Mutating a minibinder against a Bifidobacterium endonuclease domain-containing protein

Target sequence: MSDHHVREYDLANTGRARALRRDMTPWERKLWYRFLTGRTPRWRRQKPIGRYIVDFYCAKARLVVELDGGGHYTGGQRVRDEERTRVLEERGMMVVRFANNQVDRMFDAVCARIEQVVRERLAGI

Starting binder, 90 residues: MSSEEIEEVLSELYALSDEQLRKAVREGLKEIRGTKLGKRFLELVDEFIAFAAEDGDGPLSPEEEADIIEDAFVKLVIEVLEERERERRR

A model of the two together, with the target as the first chain:
Amino acid sequence: MSDHHVREYDLANTGRARALRRDMTPWERKLWYRFLTGRTPRWRRQKPIGRYIVDFYCAKARLVVELDGGGHYTGGQRVRDEERTRVLEERGMMVVRFANNQVDRMFDAVCARIEQVVRERLAGI
Amino acid sequence: MSSEEIEEVLSELYALSDEQLRKAVREGLKEIRGTKLGKRFLELVDEFIAFAAEDGDGPLSPEEEADIIEDAFVKLVIEVLEERERERRR
Repeated sequence: MSDHHVREYDLANTGRARALRRDMTPWERKLWYRFLTGRTPRWRRQKPIGRYIVDFYCAKARLVVELDGGGHYTGGQRVRDEERTRVLEERGMMVVRFANNQVDRMFDAVCARIEQVVRERLAGI
Repeated sequence: MSSEEIEEVLSELYALSDEQLRKAVREGLKEIRGTKLGKRFLELVDEFIAFAAEDGDGPLSPEEEADIIEDAFVKLVIEVLEERERERRR
């Protein structure tokens, strides 16, 4: 069963949807592989929601997690992030953001916060 | 390996482009085929496929399966590094 999936890997690894996605940053890969992958409830990465592609999404909690490239934003970047959040919230999503340096320096706290938010969201469902 | 050495190795893995990661996975799969690690890898693939099915979105696309293969391989690498750390402590 799973050996068939492995042989198919070489045939499918450049699919159009994957070719259109941007590379994950090192911090996104750390969060994904060290914490989110294989967890219940299930997380997806680089999920299209409306016109946006969100970094990480948990459908059961309707929770979006995004990593930002640093602690300093331009005014234009802040406005676009606020608009993105508003649009996602109108669709029933909650958005939680972390700085990349939090993933580097405060990884366990980032993971604990995500778990806390998931628990709170599921308890309200 | 020490925890610091493991984090350094993982930091290098996290910094790869997607193309570099795909190449590393392809080469690694050849090396582990038919070994104990290869068996563990297939168990991880089965587990991750089961998780992907929970959303009920129908059959997995080839692109989703490729993502799962890559995820399972990276998790295998992490497991191997953590096992080497535990063996050092014994």

The target site combines aromatic residues (Tyr9, Trp32, Tyr33), many basic ones (including Arg18, Arg29, Arg34, Arg44, Arg45 and Lys47) and a few acids, such as Asp10 and Asp23. All structures and outcomes here are computed, not measured. Each candidate mutates the incumbent, the best binder so far.

1. Q: What does L29I do in the binder's helix 2?

A: It scores level with the incumbent. Leucine only grazes target Val6 and Tyr9, whereas isoleucine rests against Tyr9. Binder Val25 loses that same ring, and binder Arg33 gains a salt bridge to target Asp10, so the changes may balance.

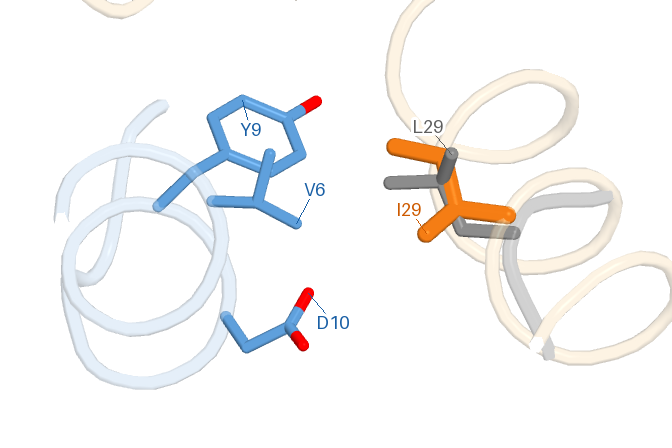
L29I beside target Val6, Tyr9 and Asp10, with the old side chain gray, the new one orange and target residues blue. These views use one predicted model apiece and draw its polar contacts as dashes; the description keeps to bonds found in a majority of the models.

2. Q: How do L21M, D46E, F51Y and E63R fare together?

A: Predicted affinity is about unchanged. Binder Tyr51 in helix 3 adds contacts with target Arg39 and Arg42, and the methionine stays against target Arg29. Possibly offsetting the gain, binder position 46 loses its hydrogen bond to target Ser2, and binder Arg63 puts positive charge beside target Arg21.

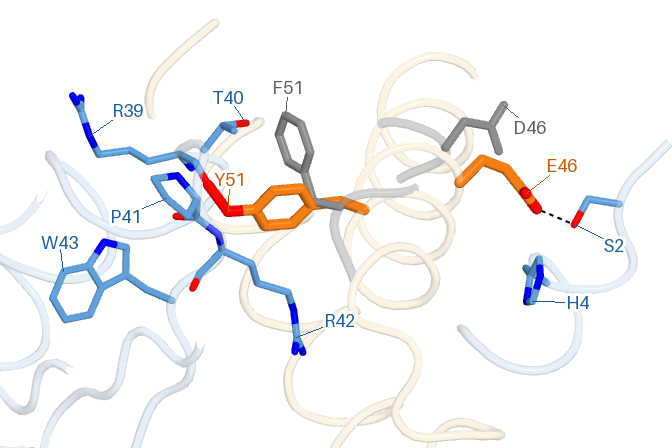
F51Y and D46E, with target residues including Ser2, Arg39 and Arg42.

3. Q: What happens with I49K in helix 3?

A: It is predicted to destabilize the complex greatly. Isoleucine lies against target His5, but lysine finds no lasting partner. The binder shifts, and its Glu7 loses a salt bridge to target Arg34. A charge probably suits this hydrophobic position poorly.

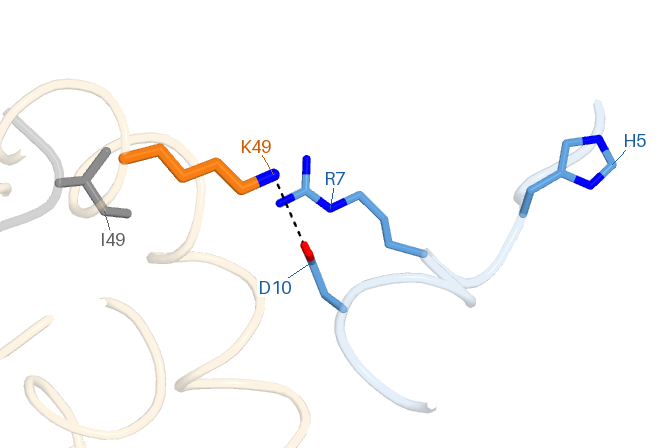
I49K with target His5, Arg7 and Asp10.

4. Q: What comes of combining E7K, L16P, R26I and E82D?

A: The candidate scores far below the incumbent. It cannot be placed reliably, so its contacts are unknown. Binder Lys7 reverses a charge paired with target Arg34, proline may distort a loop bonded to target Arg29, and isoleucine removes a positive charge near target Asp10. No single mutation can be blamed.

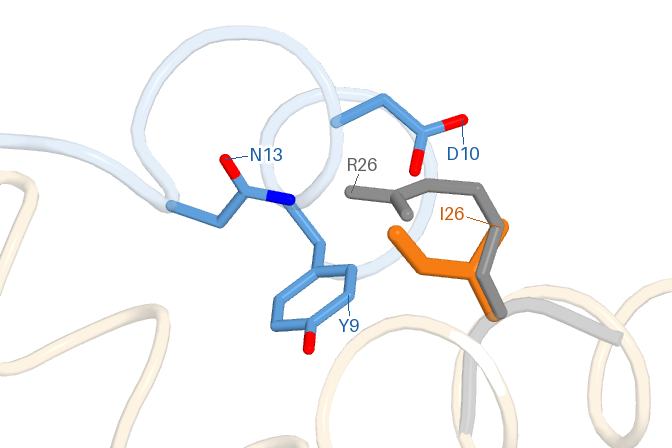
R26I laid onto the incumbent's pose, with target Tyr9, Asp10 and Asn13.

5. Q: How does D55E in helix 3 compare?

A: The score barely moves. Both acids lie against target Arg42, and the extra methylene brings no new partner.

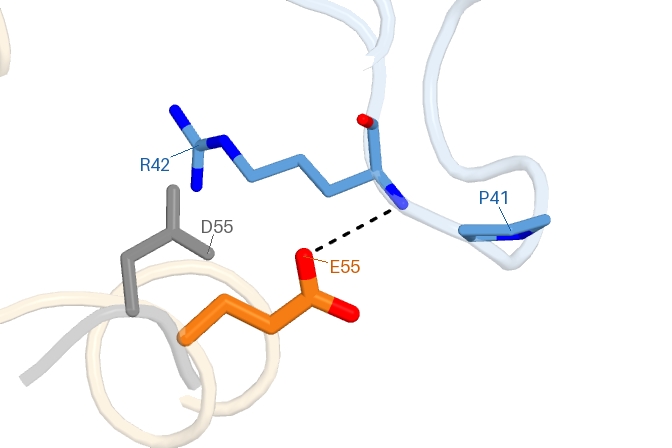
D55E by target Pro41 and Arg42, with the old binder laid onto the new pose.

6. Q: What follows from L21Y, L42H, P62M and D67E?

A: The set is expected to reduce affinity. In helix 4, binder Asp67 forms salt bridges with target Arg18, Arg21 and Arg45, while glutamate merely rests on Arg45. That loss may outweigh the tyrosine's new hydrogen bond to target Tyr33, the histidine's to target His5, and the methionine's packing against target Leu11 and Ala12, though no mutation is isolated.

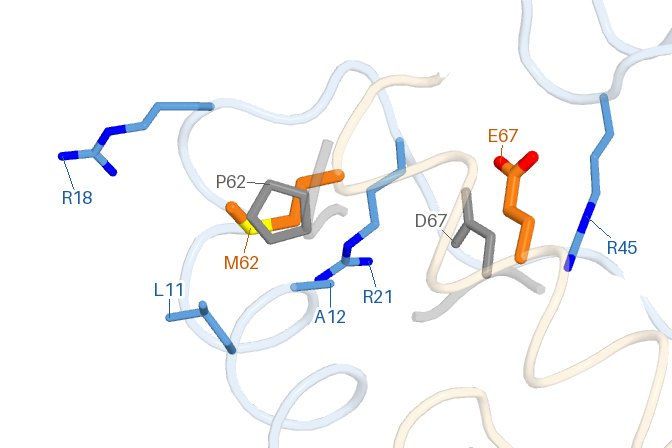
D67E and P62M with target Leu11, Ala12, Arg18, Arg21 and Arg45.

7. Q: What is the effect of R26E in helix 2?

A: It is inferior by the score. Arginine lies against target Asp10, which glutamate would plausibly repel. In the shifted pose, the new residue makes a backbone hydrogen bond with target Arg18, while helix 1 loses contacts with target Pro26, Arg29 and Arg34.

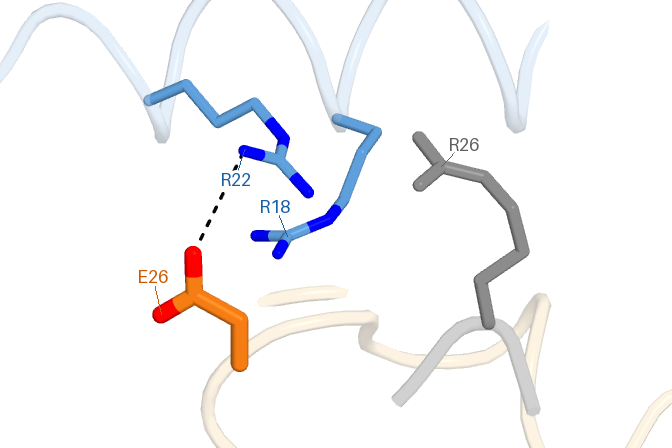
R26E by target Arg18 and Arg22, with the old binder laid onto the new pose.

8. Q: What does Y14F do in helix 1?

A: Predicted stability stays about the same. Phenylalanine keeps the packing against target Pro26, Arg29, Lys30 and Arg34, retains the backbone hydrogen bond to Arg29, and also reaches target Tyr33. The hydroxyl appears dispensable.

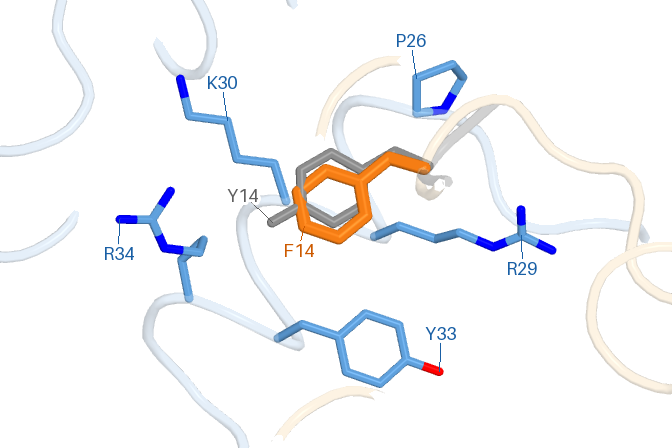
Y14F among target Pro26, Arg29, Lys30, Tyr33 and Arg34.

9. Q: How does a candidate with L16I, S17A, D55L and E82K fare?

A: A large drop in affinity is expected. Binder position 16 keeps its backbone hydrogen bond to target Arg29, but position 17 loses its own. Binder Leu55 leaves target Arg42, and binder Lys82 sits near target Arg34, whose salt bridge to binder Glu7 disappears as the pose shifts. Removing two acids facing a basic surface may contribute.

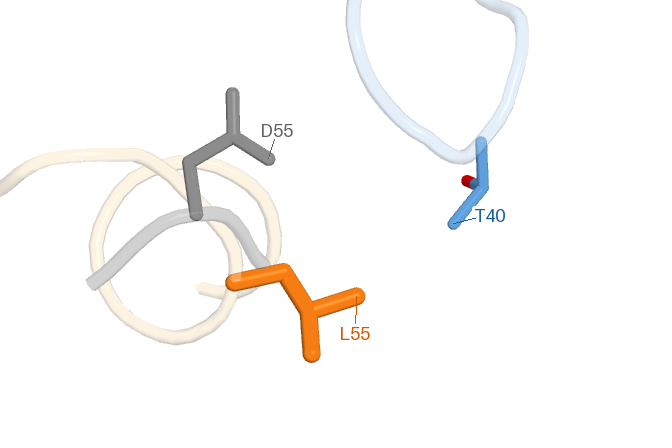
D55L by target Thr40, with the old binder laid onto the new pose.

10. Q: What about A66F in helix 4?

A: It roughly ties with the incumbent. Alanine contacts target Tyr9 and Arg18, while phenylalanine contacts target Tyr9 and Ala12. There seems to be room for the ring but little reward for it.

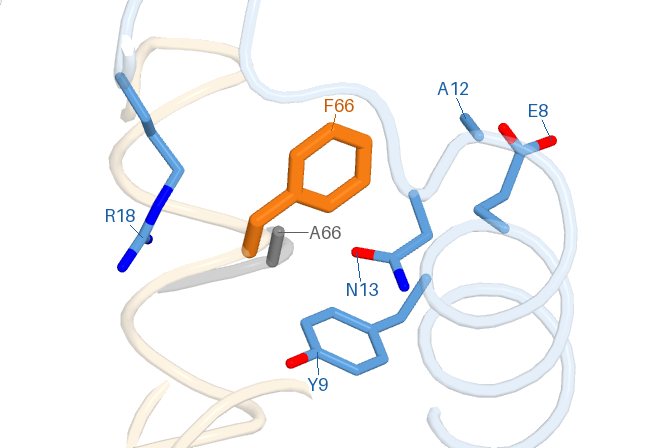
A66F with target Glu8, Tyr9, Ala12, Asn13 and Arg18.

11. Q: What results from Y14E, R33G, E63Y and E82I?

A: Together they are predicted to destabilize the complex severely. Binder Glu14 gains a salt bridge to target Arg34 but gives up the ring's packing there and on target Pro26. The glycine and isoleucine hold no steady contact, binder Tyr63 meets target Leu20 and Arg21, and the pose moves. The missing ring at binder position 14 is one plausible cause.

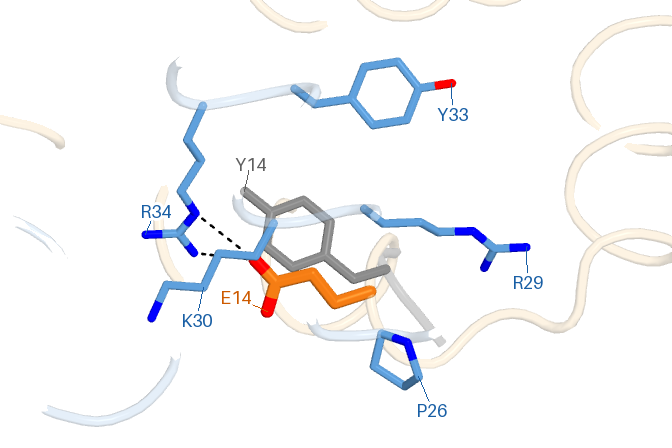
Y14E among target Pro26, Arg29, Lys30, Tyr33 and Arg34.

12. Q: What results from Y14F, D18N, R26K and E70Q?

A: This set is expected to enhance affinity, and all four mutations pass into the new incumbent. In helix 2, binder Asp18 pairs with target Arg29 but sits near the like charge of target Asp23. Neutral asparagine hydrogen-bonds to both, and to the backbone of target Arg22. Phenylalanine again adds target Tyr33. In this model the lysine lacks a steady contact, and the glutamine gives up glutamate's bonds to target Tyr9 and Arg18. Since Y14F alone is neutral, relieved repulsion at binder position 18 is a reasonable explanation, but D18N is never tested separately.

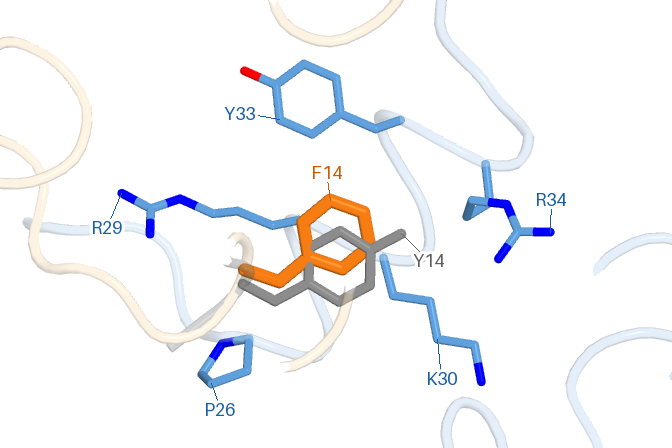
Y14F with target Pro26, Arg29, Lys30, Tyr33 and Arg34.

13. Q: How does F51Q in helix 3 compare?

A: It scores above the incumbent and is carried forward. Phenylalanine lies along the target loop from Gly38 to Arg42. Glutamine keeps contact with those two residues and hydrogen-bonds to the Gly38 backbone, and binder Glu54 gains a backbone bond to target Lys60. An amide may suit the loop's polar backbone better than a ring does.

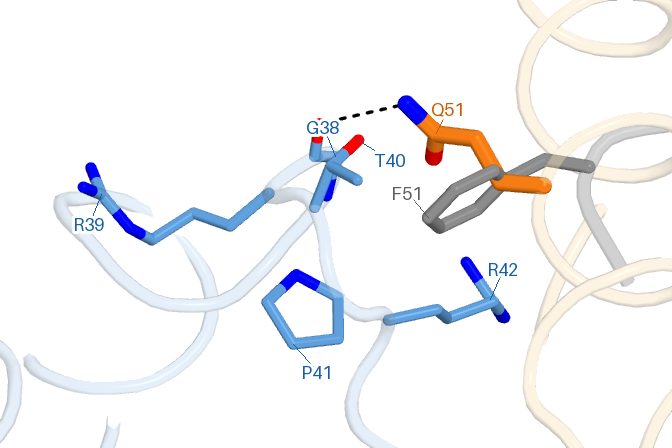
F51Q beside target Gly38, Arg39, Thr40, Pro41 and Arg42.

14. Q: What does A24F do in helix 2?

A: Expected affinity is essentially unaltered. Neither side chain makes lasting contact with the target, so the added bulk seems to fall outside the interface.

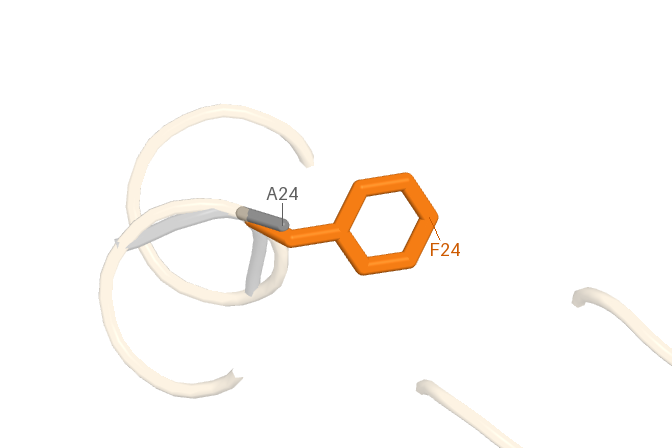
A24F, with no target residue near enough to draw.

15. Q: What happens with D57W, in the loop between helices 3 and 4?

A: It is predicted to destabilize the complex. Aspartate forms salt bridges with target Arg44 and Lys47 and touches target Tyr57 and Ala59. Tryptophan keeps only packing against Arg44, and binder Gln51 loses its hold on target Gly38. A small acid apparently serves this basic patch better than a large ring.

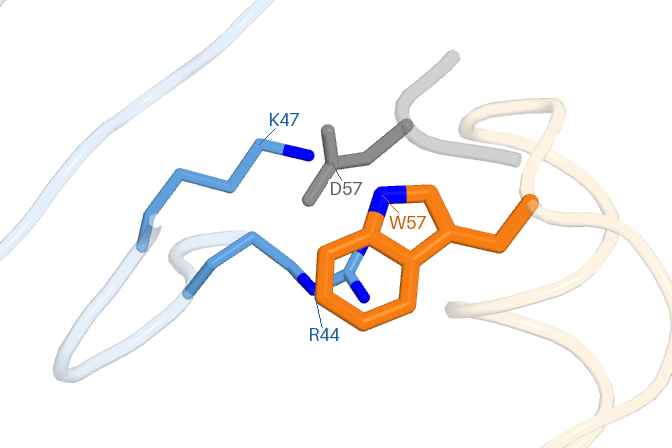
D57W by target Arg44 and Lys47, with the old binder laid onto the new pose.

16. Q: How do L21P, K26E, L60F and I68Q fare together?

A: The candidate is far inferior by the score. No dependable pose emerges, so explanations are tentative. Proline may disrupt helix 2, and glutamate reverses the charge of binder Lys26, which pairs with target Asp10 in this incumbent. Binder Leu60 and Ile68 only brush the target, so replacing them might act through the fold.

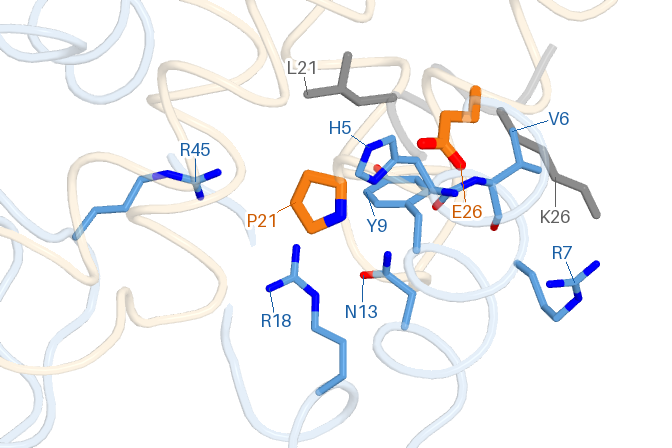
K26E and L21P laid onto the incumbent's pose, with target residues including Val6, Tyr9 and Arg18.

17. Q: What is the effect of I49V in helix 3?

A: It scores on a par with the incumbent. In this background neither residue steadily contacts the target. Set beside I49K, this suggests that staying hydrophobic matters more here than exact size.

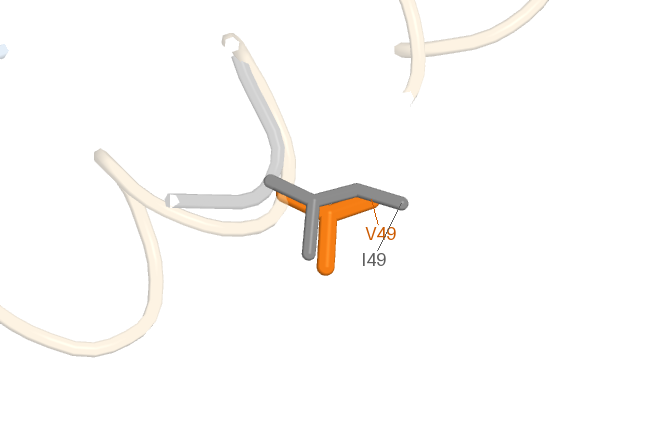
I49V, with no target residue near enough to draw.

18. Q: What does L29I in helix 2 do in the present incumbent?

A: Predicted affinity again holds steady. Both isomers lie against target Val6, and a new contact between binder Lys26 and that valine makes no evident difference.

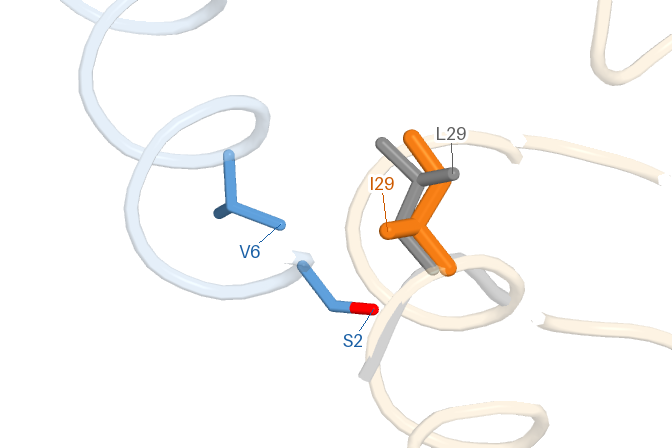
L29I with target Ser2 and Val6.

The best design is candidate 13, which carries Y14F, D18N, R26K, F51Q and E70Q. It scores far above the starting binder, and its interface is predicted with confidence.

Final sequence: MSSEEIEEVLSELFALSNEQLRKAVKEGLKEIRGTKLGKRFLELVDEFIAQAAEDGDGPLSPEEEADIIQDAFVKLVIEVLEERERERRR

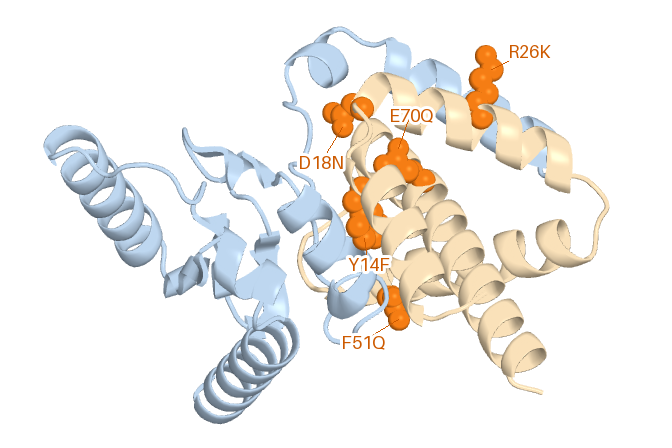
The final complex, with the target pale blue, the binder pale orange and side chains that differ from the start as orange spheres.

Against this target, the predictions favor acids facing the basic residues: binder Asp67 at target Arg18, Arg21 and Arg45, binder Asp57 and Glu64 at target Arg44 and Lys47, binder Asp71 at target Arg45, and binder Glu7 and Glu82 at target Arg34. Of these, only Asp57 is tested alone. They also favor an aromatic ring at binder position 14, against the target helix spanning Pro26 to Arg34. Further modelled packing comes from binder Val25 and Ile69 on target Tyr9, and binder Val74 and Ile78 on target Tyr33.

Elsewhere the predictions favor a positive side chain at binder position 26, facing target Asp10, and glutamine at 51, facing the backbone of target Gly38. Asparagine at binder position 18, beside target Asp23, is supported only as part of a group. They argue against lysine at binder position 49, an acid at 26 and tryptophan at 57. Less certainly, because the evidence comes from combined mutations, they also argue against lengthening binder Asp67, removing the ring at 14, or placing proline at 16 or 21.